# Mutating a nanobody against a TrmB-domain protein

The target is a transcription regulator TrmB N-terminal domain-containing protein from Sulfolobaceae, and the binder is a 116-residue nanobody.

Target sequence: MNSLTGGFTEMRKNTPAKIMKLLESGPKSAGEIASVLNIQSKEVYPCVRRLVKWGFVEAEGTANLRIYRLTDKYYQFKEYAERANLSDAISELEKILKRKLTNDEIYALVWLRVRLWRQ

Starting nanobody sequence: QVQLVESGGGLVRTGGSLRLSCAASGSKSKFYTFKWYRQAPGLQREWIATISFDSTTEYASSVEGRFTGSRENEETVYLYLNNLEPEDTAVYYCEVRDLITMKSYWGQGTQVTVSS

Here is the predicted structure of the unmutated complex.
């Protein structure tokens, strides 16, 4: 297990994908996520904050009892990230949502494609 | 229309260093992955480095530890070539892949020549 200083940058690149895959089996606290991934709880929080910002993860409860779960948005974006052409996927998502995707949402979609399933 | 401009090649002595750059322009997309290749005379083009859209880097074993890629911004990357040897003499090519359209674009190449 790497410390905060040794593994922090590498964890940010891969850990959000591991967290999302883990949460597909059900909601979990930061402590549970940390235990399964064999990392410190404080290494989990930056990752889940990014996932919450993207709308892929939502939190319930108070600070020490907080539970994280995947959202419908995550599953919708995941399905479209698997398409061969993201330009078409973006267009279809925008029709469904009846709005333009934000730059953060487009980044998240590209990130899902590259880091979750393909490189 | 995406246009690539490569630069930084030249003649250098063994043990020297160069910085190559690759700049992509002409598109509003900012989701590019850059790859560096090289081709020595009479040989096939060889992949040497990838600089992903999120700045993650990978290197071929032949250059790892000597070459370093970095991303300046969404449209520009560098490849630092250190401890150059005559075997590094080649034309160095940049490829950019637009991750939204899945289209790839190539530069014209920049010559690196390493003398003994």
């Amino acid at each position: 297990m790497n410390s905060l200083t040794g593994g922090f940058t590498e964890m940010r690149k891969n850990t959000p994908a591991k967290i999302m895959k883990l949460l597909e089996s059900g909601p979990k606290s930061a402590g549970e996520i940390a235990s399964v991934l064999n990392i410190q709880s404080k290494e989990v929080y930056p990752c889940v904050r990014r996932l919450v910002k993207w709308g892929f993860v939502e939190a319930e409860g108070t600070a020490n009892l907080r539970i994280y779960r995947l959202t419908d948005k995550y599953y919708q974006f995941k399905e479209y990230a698997e398409r061969a052409n993201l330009s078409d996927a973006i267009s279809e998502l925008e029709k469904i949502l009846k709005r333009k995707l934000t730059n953060d949402e487009i980044y998240a979609l590209v990130w899902l494609r590259v880091r979750l399933w393909r490189q | 229309q995406v246009q690539l401009v490569e630069s930084g090649g030249g003649l250098v002595r063994t043990g020297g260093s160069l910085r190559l750059s690759c700049a992509a322009s002409g598109s509003k997309s900012k989701f590019y992955t850059f790859k560096w290749y090289r081709q020595a005379p009479g040989l096939q083009r060889e992949w040497i480095a990838t600089i992903s859209f999120d700045s993650t880097t990978e290197y071929a074993s032949s250059v790892e530890g000597r070459f370093t890629g970095s991303r300046e911004n969404e449209e520009t990357v560098y490849l630092y070539l250190n401890n150059l040897e005559p075997e590094d003499t080649a034309v160095y090519y940049c490829e950019v892949r637009d991750l939204i359209t899945m289209k790839s674009y190539w530069g014209q190449g920049t010559q690196v020549t390493v003398s003994s």

The site is largely helical. In the starting complex, the nanobody's Phe31, Phe53, Leu99 and Ile100 cover a mostly hydrophobic surface that includes target Ile90, Ile106, Tyr107, Val110, Trp111 and Val114. Nanobody Asp54 and Thr56 engage target Arg115. Numbering is sequential along each chain and follows no antibody scheme.

All structures and binding changes here are computed predictions, not observations. Each variant is built on the current lead, the best design so far, and compared with it.

## Variant 1: L99F

The sequence containing L99F is predicted to bind more loosely. Leu99, in CDR3, rests against target Val110. With phenylalanine the complex cannot be modelled reliably, so a rigid ring may fit poorly here.

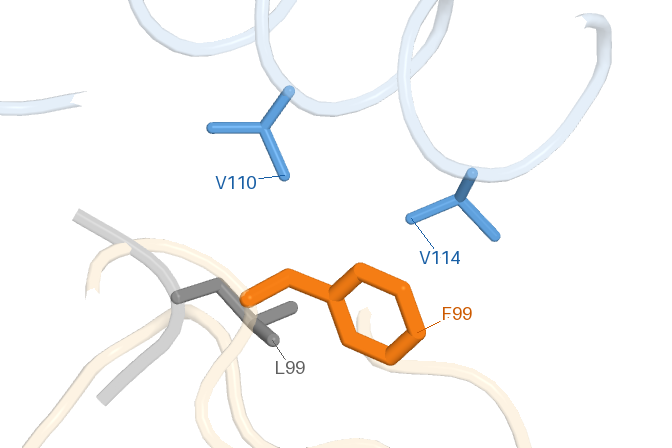
L99F near target Val110 and Val114, with the old side chain gray, the new one orange and target residues blue. Here and below, any dashes link polar atoms that lie close in one sampled model; some don't hold up in repeat predictions, and the text doesn't count them.

## Variant 2: F53I

For the F53I variant, predicted affinity falls. Phe53, in CDR2, lies against target Tyr107, Val110, Trp111 and Val114. The variant's placement is uncertain, but isoleucine probably cannot cover this patch as a broad, flat ring does.

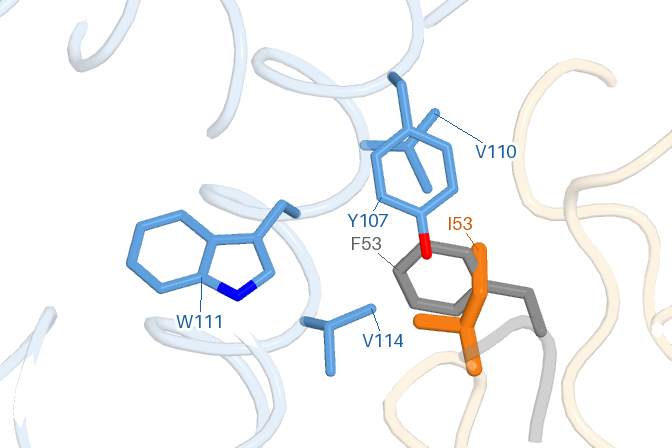
F53I with target Tyr107, Val110, Trp111 and Val114.

## Variant 3: F53I and E58I

Combining F53I with E58I reduces modelled target engagement. Glu58, in CDR2, has no persistent target contact, and the binding geometry is again unresolved. Replacing it evidently does not make up for losing the Phe53 ring.

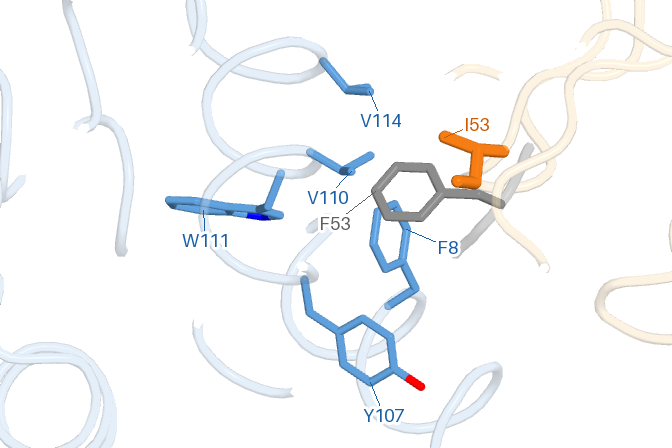
F53I among target Phe8, Tyr107, Val110, Trp111 and Val114.

## Variant 4: S55G

The S55G sequence is predicted to bind about as tightly as the current lead, which is retained. The nanobody shifts on the target, but neither serine nor glycine at this CDR2 position makes a lasting contact.

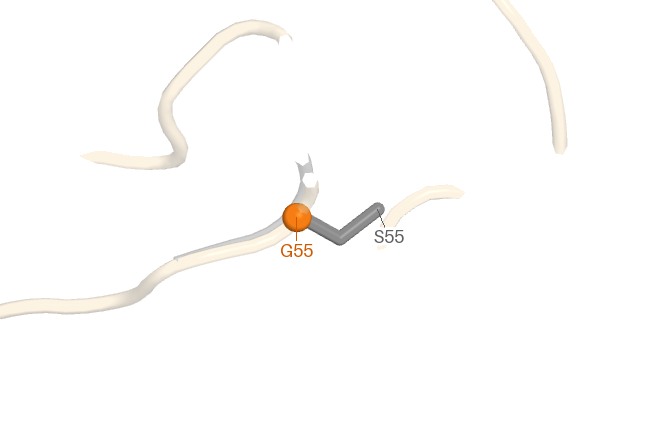
S55G, with the old binder laid onto the new pose and no target residue close enough to draw.

## Variant 5: F53Y

With F53Y, expected affinity drops. Tyrosine keeps the ring but adds a hydroxyl, which may be hard to accommodate in the hydrophobic patch around target Val110 and Trp111. No dependable structure emerges to confirm this.

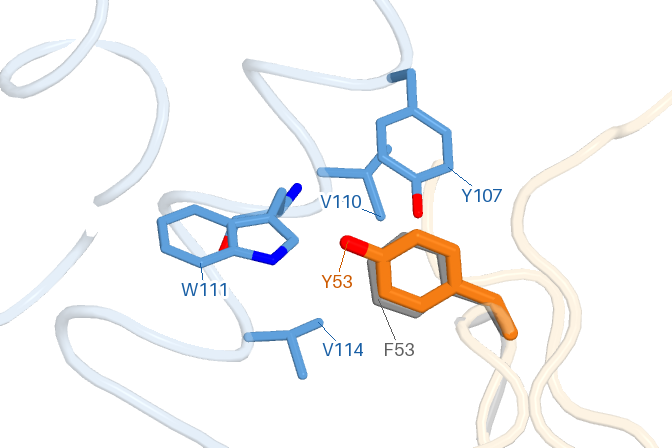
F53Y laid onto the earlier pose, beside target Tyr107, Val110, Trp111 and Val114.

## Variant 6: L99Y and I100H

L99Y and I100H together weaken predicted engagement. In the current lead, Leu99 touches target Val110, while Ile100 contacts target Ser87 and Ile90 and forms a backbone-to-backbone hydrogen bond with Ser87. Polar rings may suit this surface poorly, but the variant's placement is uncertain and either mutation could be responsible.

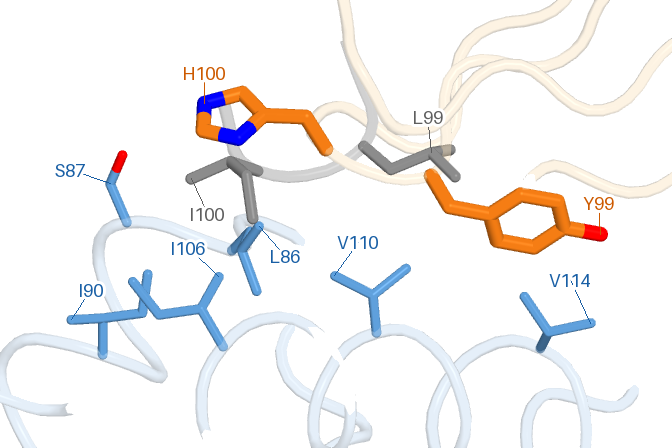
L99Y and I100H near target Ser87, Ile90, Ile106 and Val110.

## Variant 7: K103E

The sequence carrying K103E binds with essentially unchanged computed strength, and the current lead stays. This CDR3 position has no steady target contact before or after, which probably explains why reversing its charge matters so little.

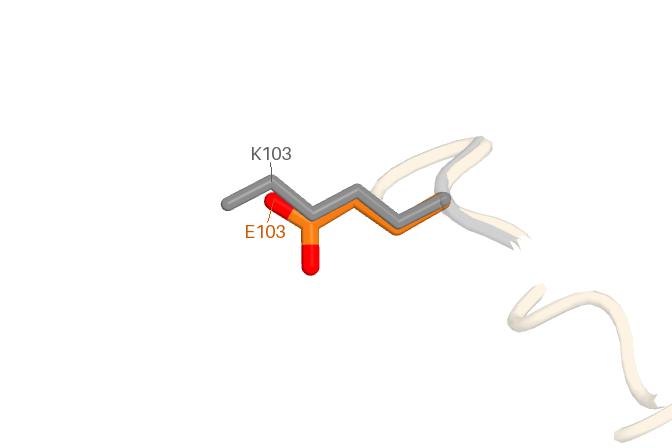
K103E, with the old binder laid onto the new pose and no target residue within drawing range.

## Variant 8: F31L and D54T

For F31L with D54T, predicted affinity declines. Phe31, in CDR1, sits against target Ile106, Tyr107 and Val110, and Asp54, in CDR2, forms a salt bridge with target Arg115. Uncharged threonine cannot make that bridge, a plausible cost. However, the complex is poorly defined and the two effects cannot be separated.

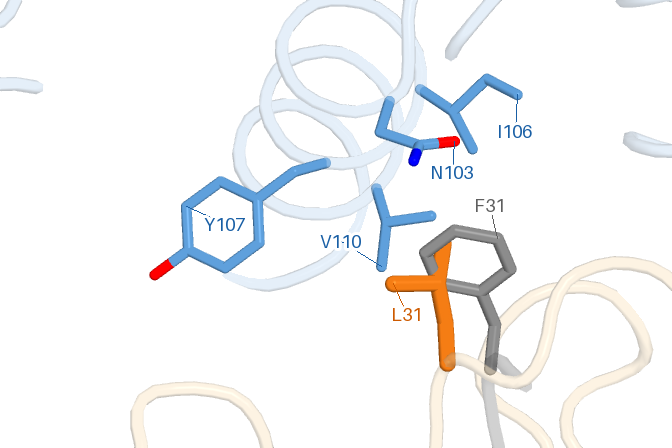
F31L beside target Asn103, Ile106, Tyr107 and Val110.

## Variant 9: T56D and M102E

T56D plus M102E improves modelled engagement, and this variant becomes the current lead. In CDR2, Thr56 hydrogen-bonds to target Arg115, whereas Asp56 lies against target Lys13 and forms salt bridges with both. In CDR3, Met102 only grazes target Ala84 and Arg113, whereas Glu102 forms a salt bridge with Arg113.

Both carboxylates complement positive charges bordering the hydrophobic surface. The nanobody also repositions, and neither mutation can be credited alone.

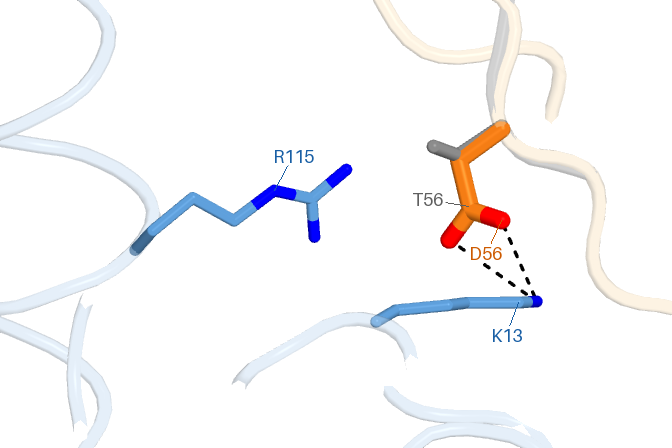
T56D with target Lys13 and Arg115, the old binder laid onto the new pose.

## Variant 10: F53L and L99F

The sequence containing F53L and L99F is predicted to bind far more loosely. It removes the ring from the target's Tyr107 and Trp111 patch and repeats the substitution beside target Val110 from variant 1. No reliable arrangement is found, suggesting that hydrophobicity alone is insufficient and that shape matters.

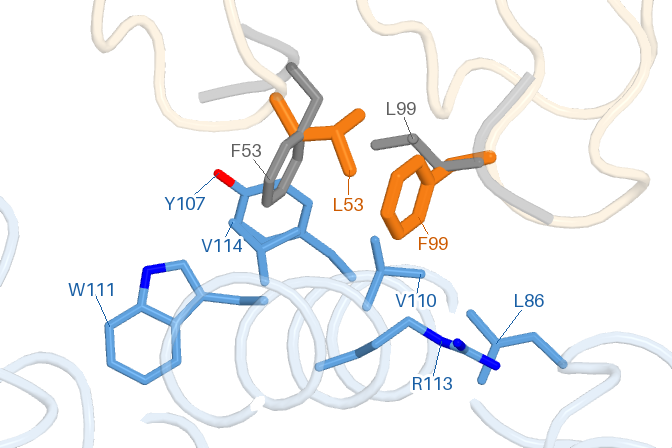
F53L and L99F near target Tyr107, Val110, Trp111 and Val114.

## Variant 11: F31I

For the F31I variant, predicted affinity rises, making it the current lead. Ile31 touches target Ile106, Tyr107 and Val110, just as Phe31 does. The nanobody shifts, and its Ile100 stops packing against target Ser87 and exchanges their backbone-to-backbone hydrogen bond for another from its backbone to that serine. The smaller side chain may allow better seating, though the contacts alone do not explain the gain.

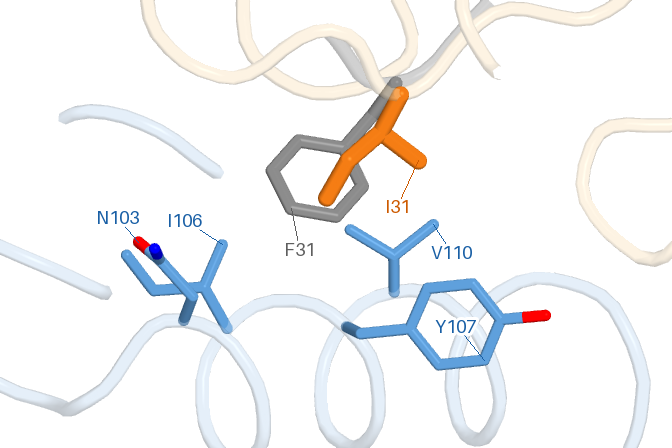
F31I with target Asn103, Ile106, Tyr107 and Val110.

## Variant 12: S55G

On this new background, S55G leaves modelled engagement comparable to the current lead and is not carried forward. Again, neither residue holds a contact with the target.

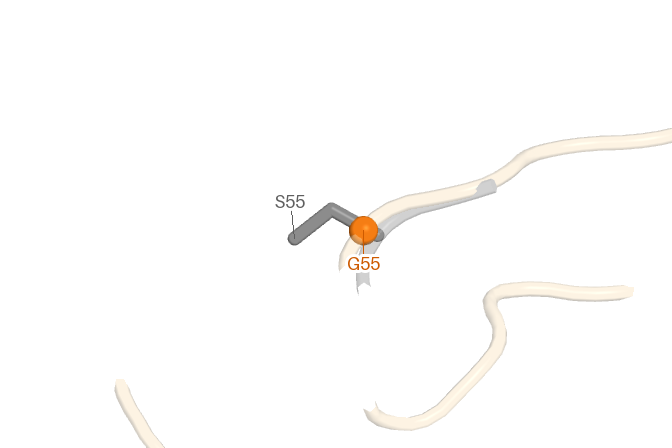
S55G, with no target residue near enough to show.

## Variant 13: I100F

The I100F sequence is expected to bind much more weakly. Both isoleucine and phenylalanine contact target Ile90 and Ile106, but Phe100 loses the backbone hydrogen bond to target Ser87. The bulkier ring may push the CDR3 backbone out of position.

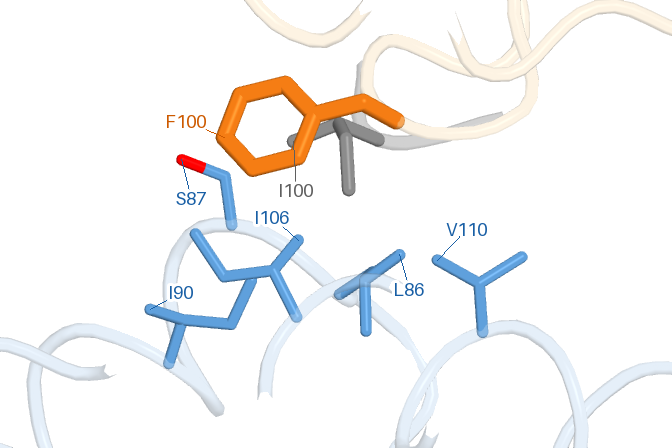
I100F among target Leu86, Ser87, Ile90, Ile106 and Val110.

## Variant 14: D56Y and I100V

With D56Y and I100V, predicted affinity increases, and the variant becomes the current lead. Tyr56 gives up the aspartate's salt bridges to target Lys13 and Arg115, but still lies against Lys13 and hydrogen-bonds to the backbone of target Met11 and Lys13. Its length and hydroxyl appear to suit this loop.

Val100 loses the contacts with target Ile90 and Ile106 but keeps the backbone hydrogen bond to Ser87. Alongside variant 13, this suggests that the bond matters more than side-chain bulk, although neither mutation is tested alone.

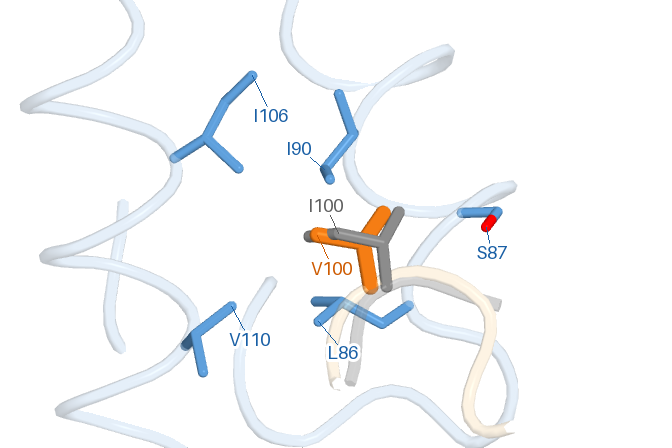
I100V near target Leu86, Ser87, Ile90, Ile106 and Val110.

## Variant 15: D54K and Y56H

D54K with Y56H sharply reduces computed engagement. Lysine replaces the salt-bridge partner of target Arg115 with a like charge, and the shorter histidine may not reach the target backbone at Met11 and Lys13. Both explanations are tentative, because the variant cannot be placed with confidence.

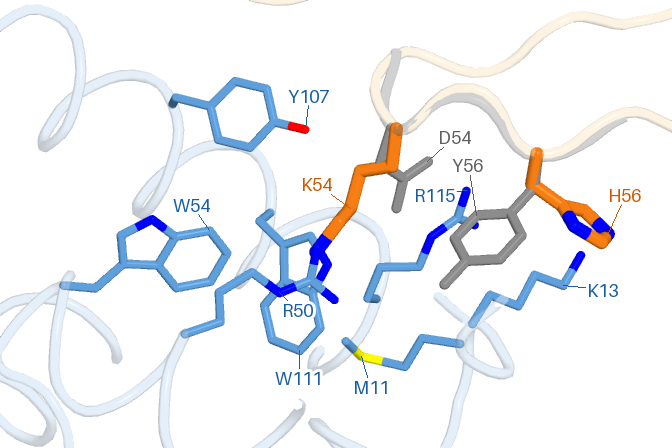
D54K and Y56H laid onto the earlier pose, near target Met11, Lys13, Trp111 and Arg115.

## Variant 16: D54I and V100R

The sequence containing D54I and V100R is predicted to bind far less tightly. Isoleucine cannot pair with target Arg115, and a long, charged arginine may disturb the backbone hydrogen bond from position 100 to target Ser87. The modelled complex is too uncertain to show which matters more.

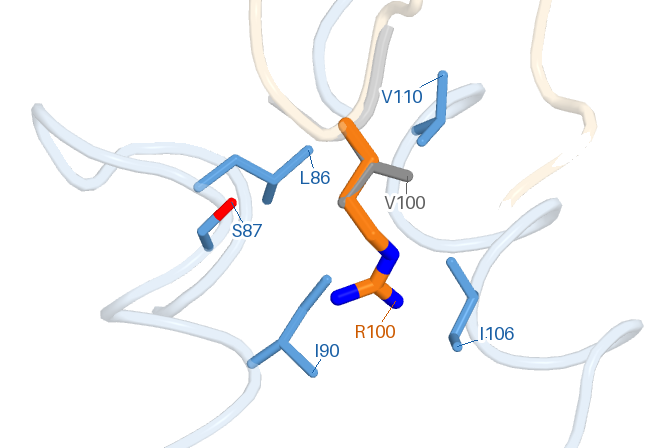
V100R laid onto the earlier pose, beside target Ser87, Ile90, Ile106 and Val110.

## Variant 17: S52N and D54W

For S52N with D54W, predicted affinity falls steeply. In the current lead, CDR2 holds target Arg115 through a hydrogen bond from Ser52 and the salt bridge from Asp54. The variant shifts and loses both: Asn52 has no stable contact, while Trp54 lies against target Trp111, Val114 and Arg115. The new packing apparently cannot replace those polar interactions.

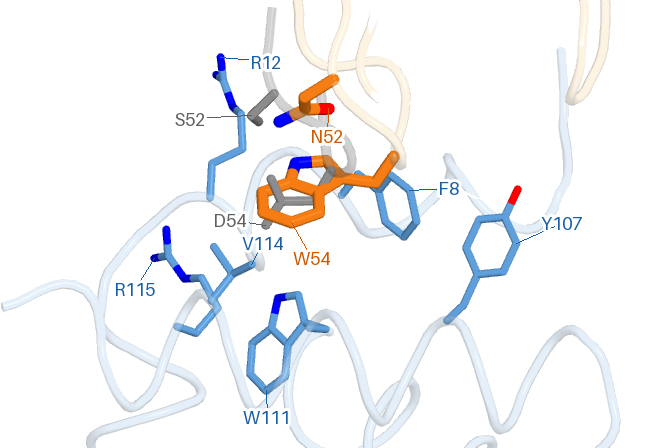
S52N and D54W near target Arg12, Trp111, Val114 and Arg115.

## The final design

Variant 14 is the best design overall. It carries F31I, T56Y, I100V and M102E relative to the start, has a confidently modelled interface and is predicted to bind far better.

Final nanobody sequence: QVQLVESGGGLVRTGGSLRLSCAASGSKSKIYTFKWYRQAPGLQREWIATISFDSYTEYASSVEGRFTGSRENEETVYLYLNNLEPEDTAVYYCEVRDLVTEKSYWGQGTQVTVSS

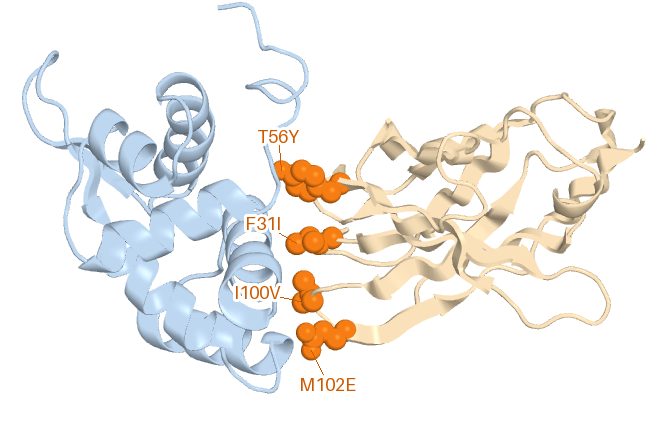
The whole final complex, with the target pale blue, the binder pale orange and side chains that differ from the start as orange spheres.

## What this target wants from a binder

The predictions favor closely fitted hydrophobic side chains around target Val110: isoleucine at nanobody position 31, phenylalanine at 53 and leucine at 99. At position 100 they favor valine or isoleucine, with the backbone hydrogen-bonded to target Ser87.

Around this core, they favor polar partners. Nanobody Ser52 and Asp54 hold target Arg115, Glu102 forms salt bridges with target Arg113 and Arg118, and Tyr56 reaches the target backbone at Met11 and Lys13. The evidence for these choices comes from paired mutations, so individual contributions remain uncertain.

The changes tried at positions 55 and 103 make little predicted difference. The predictions argue against replacing Phe53, placing aromatic rings at 99 or 100, and removing the negative charge at 54, although that last change was only tried alongside another mutation.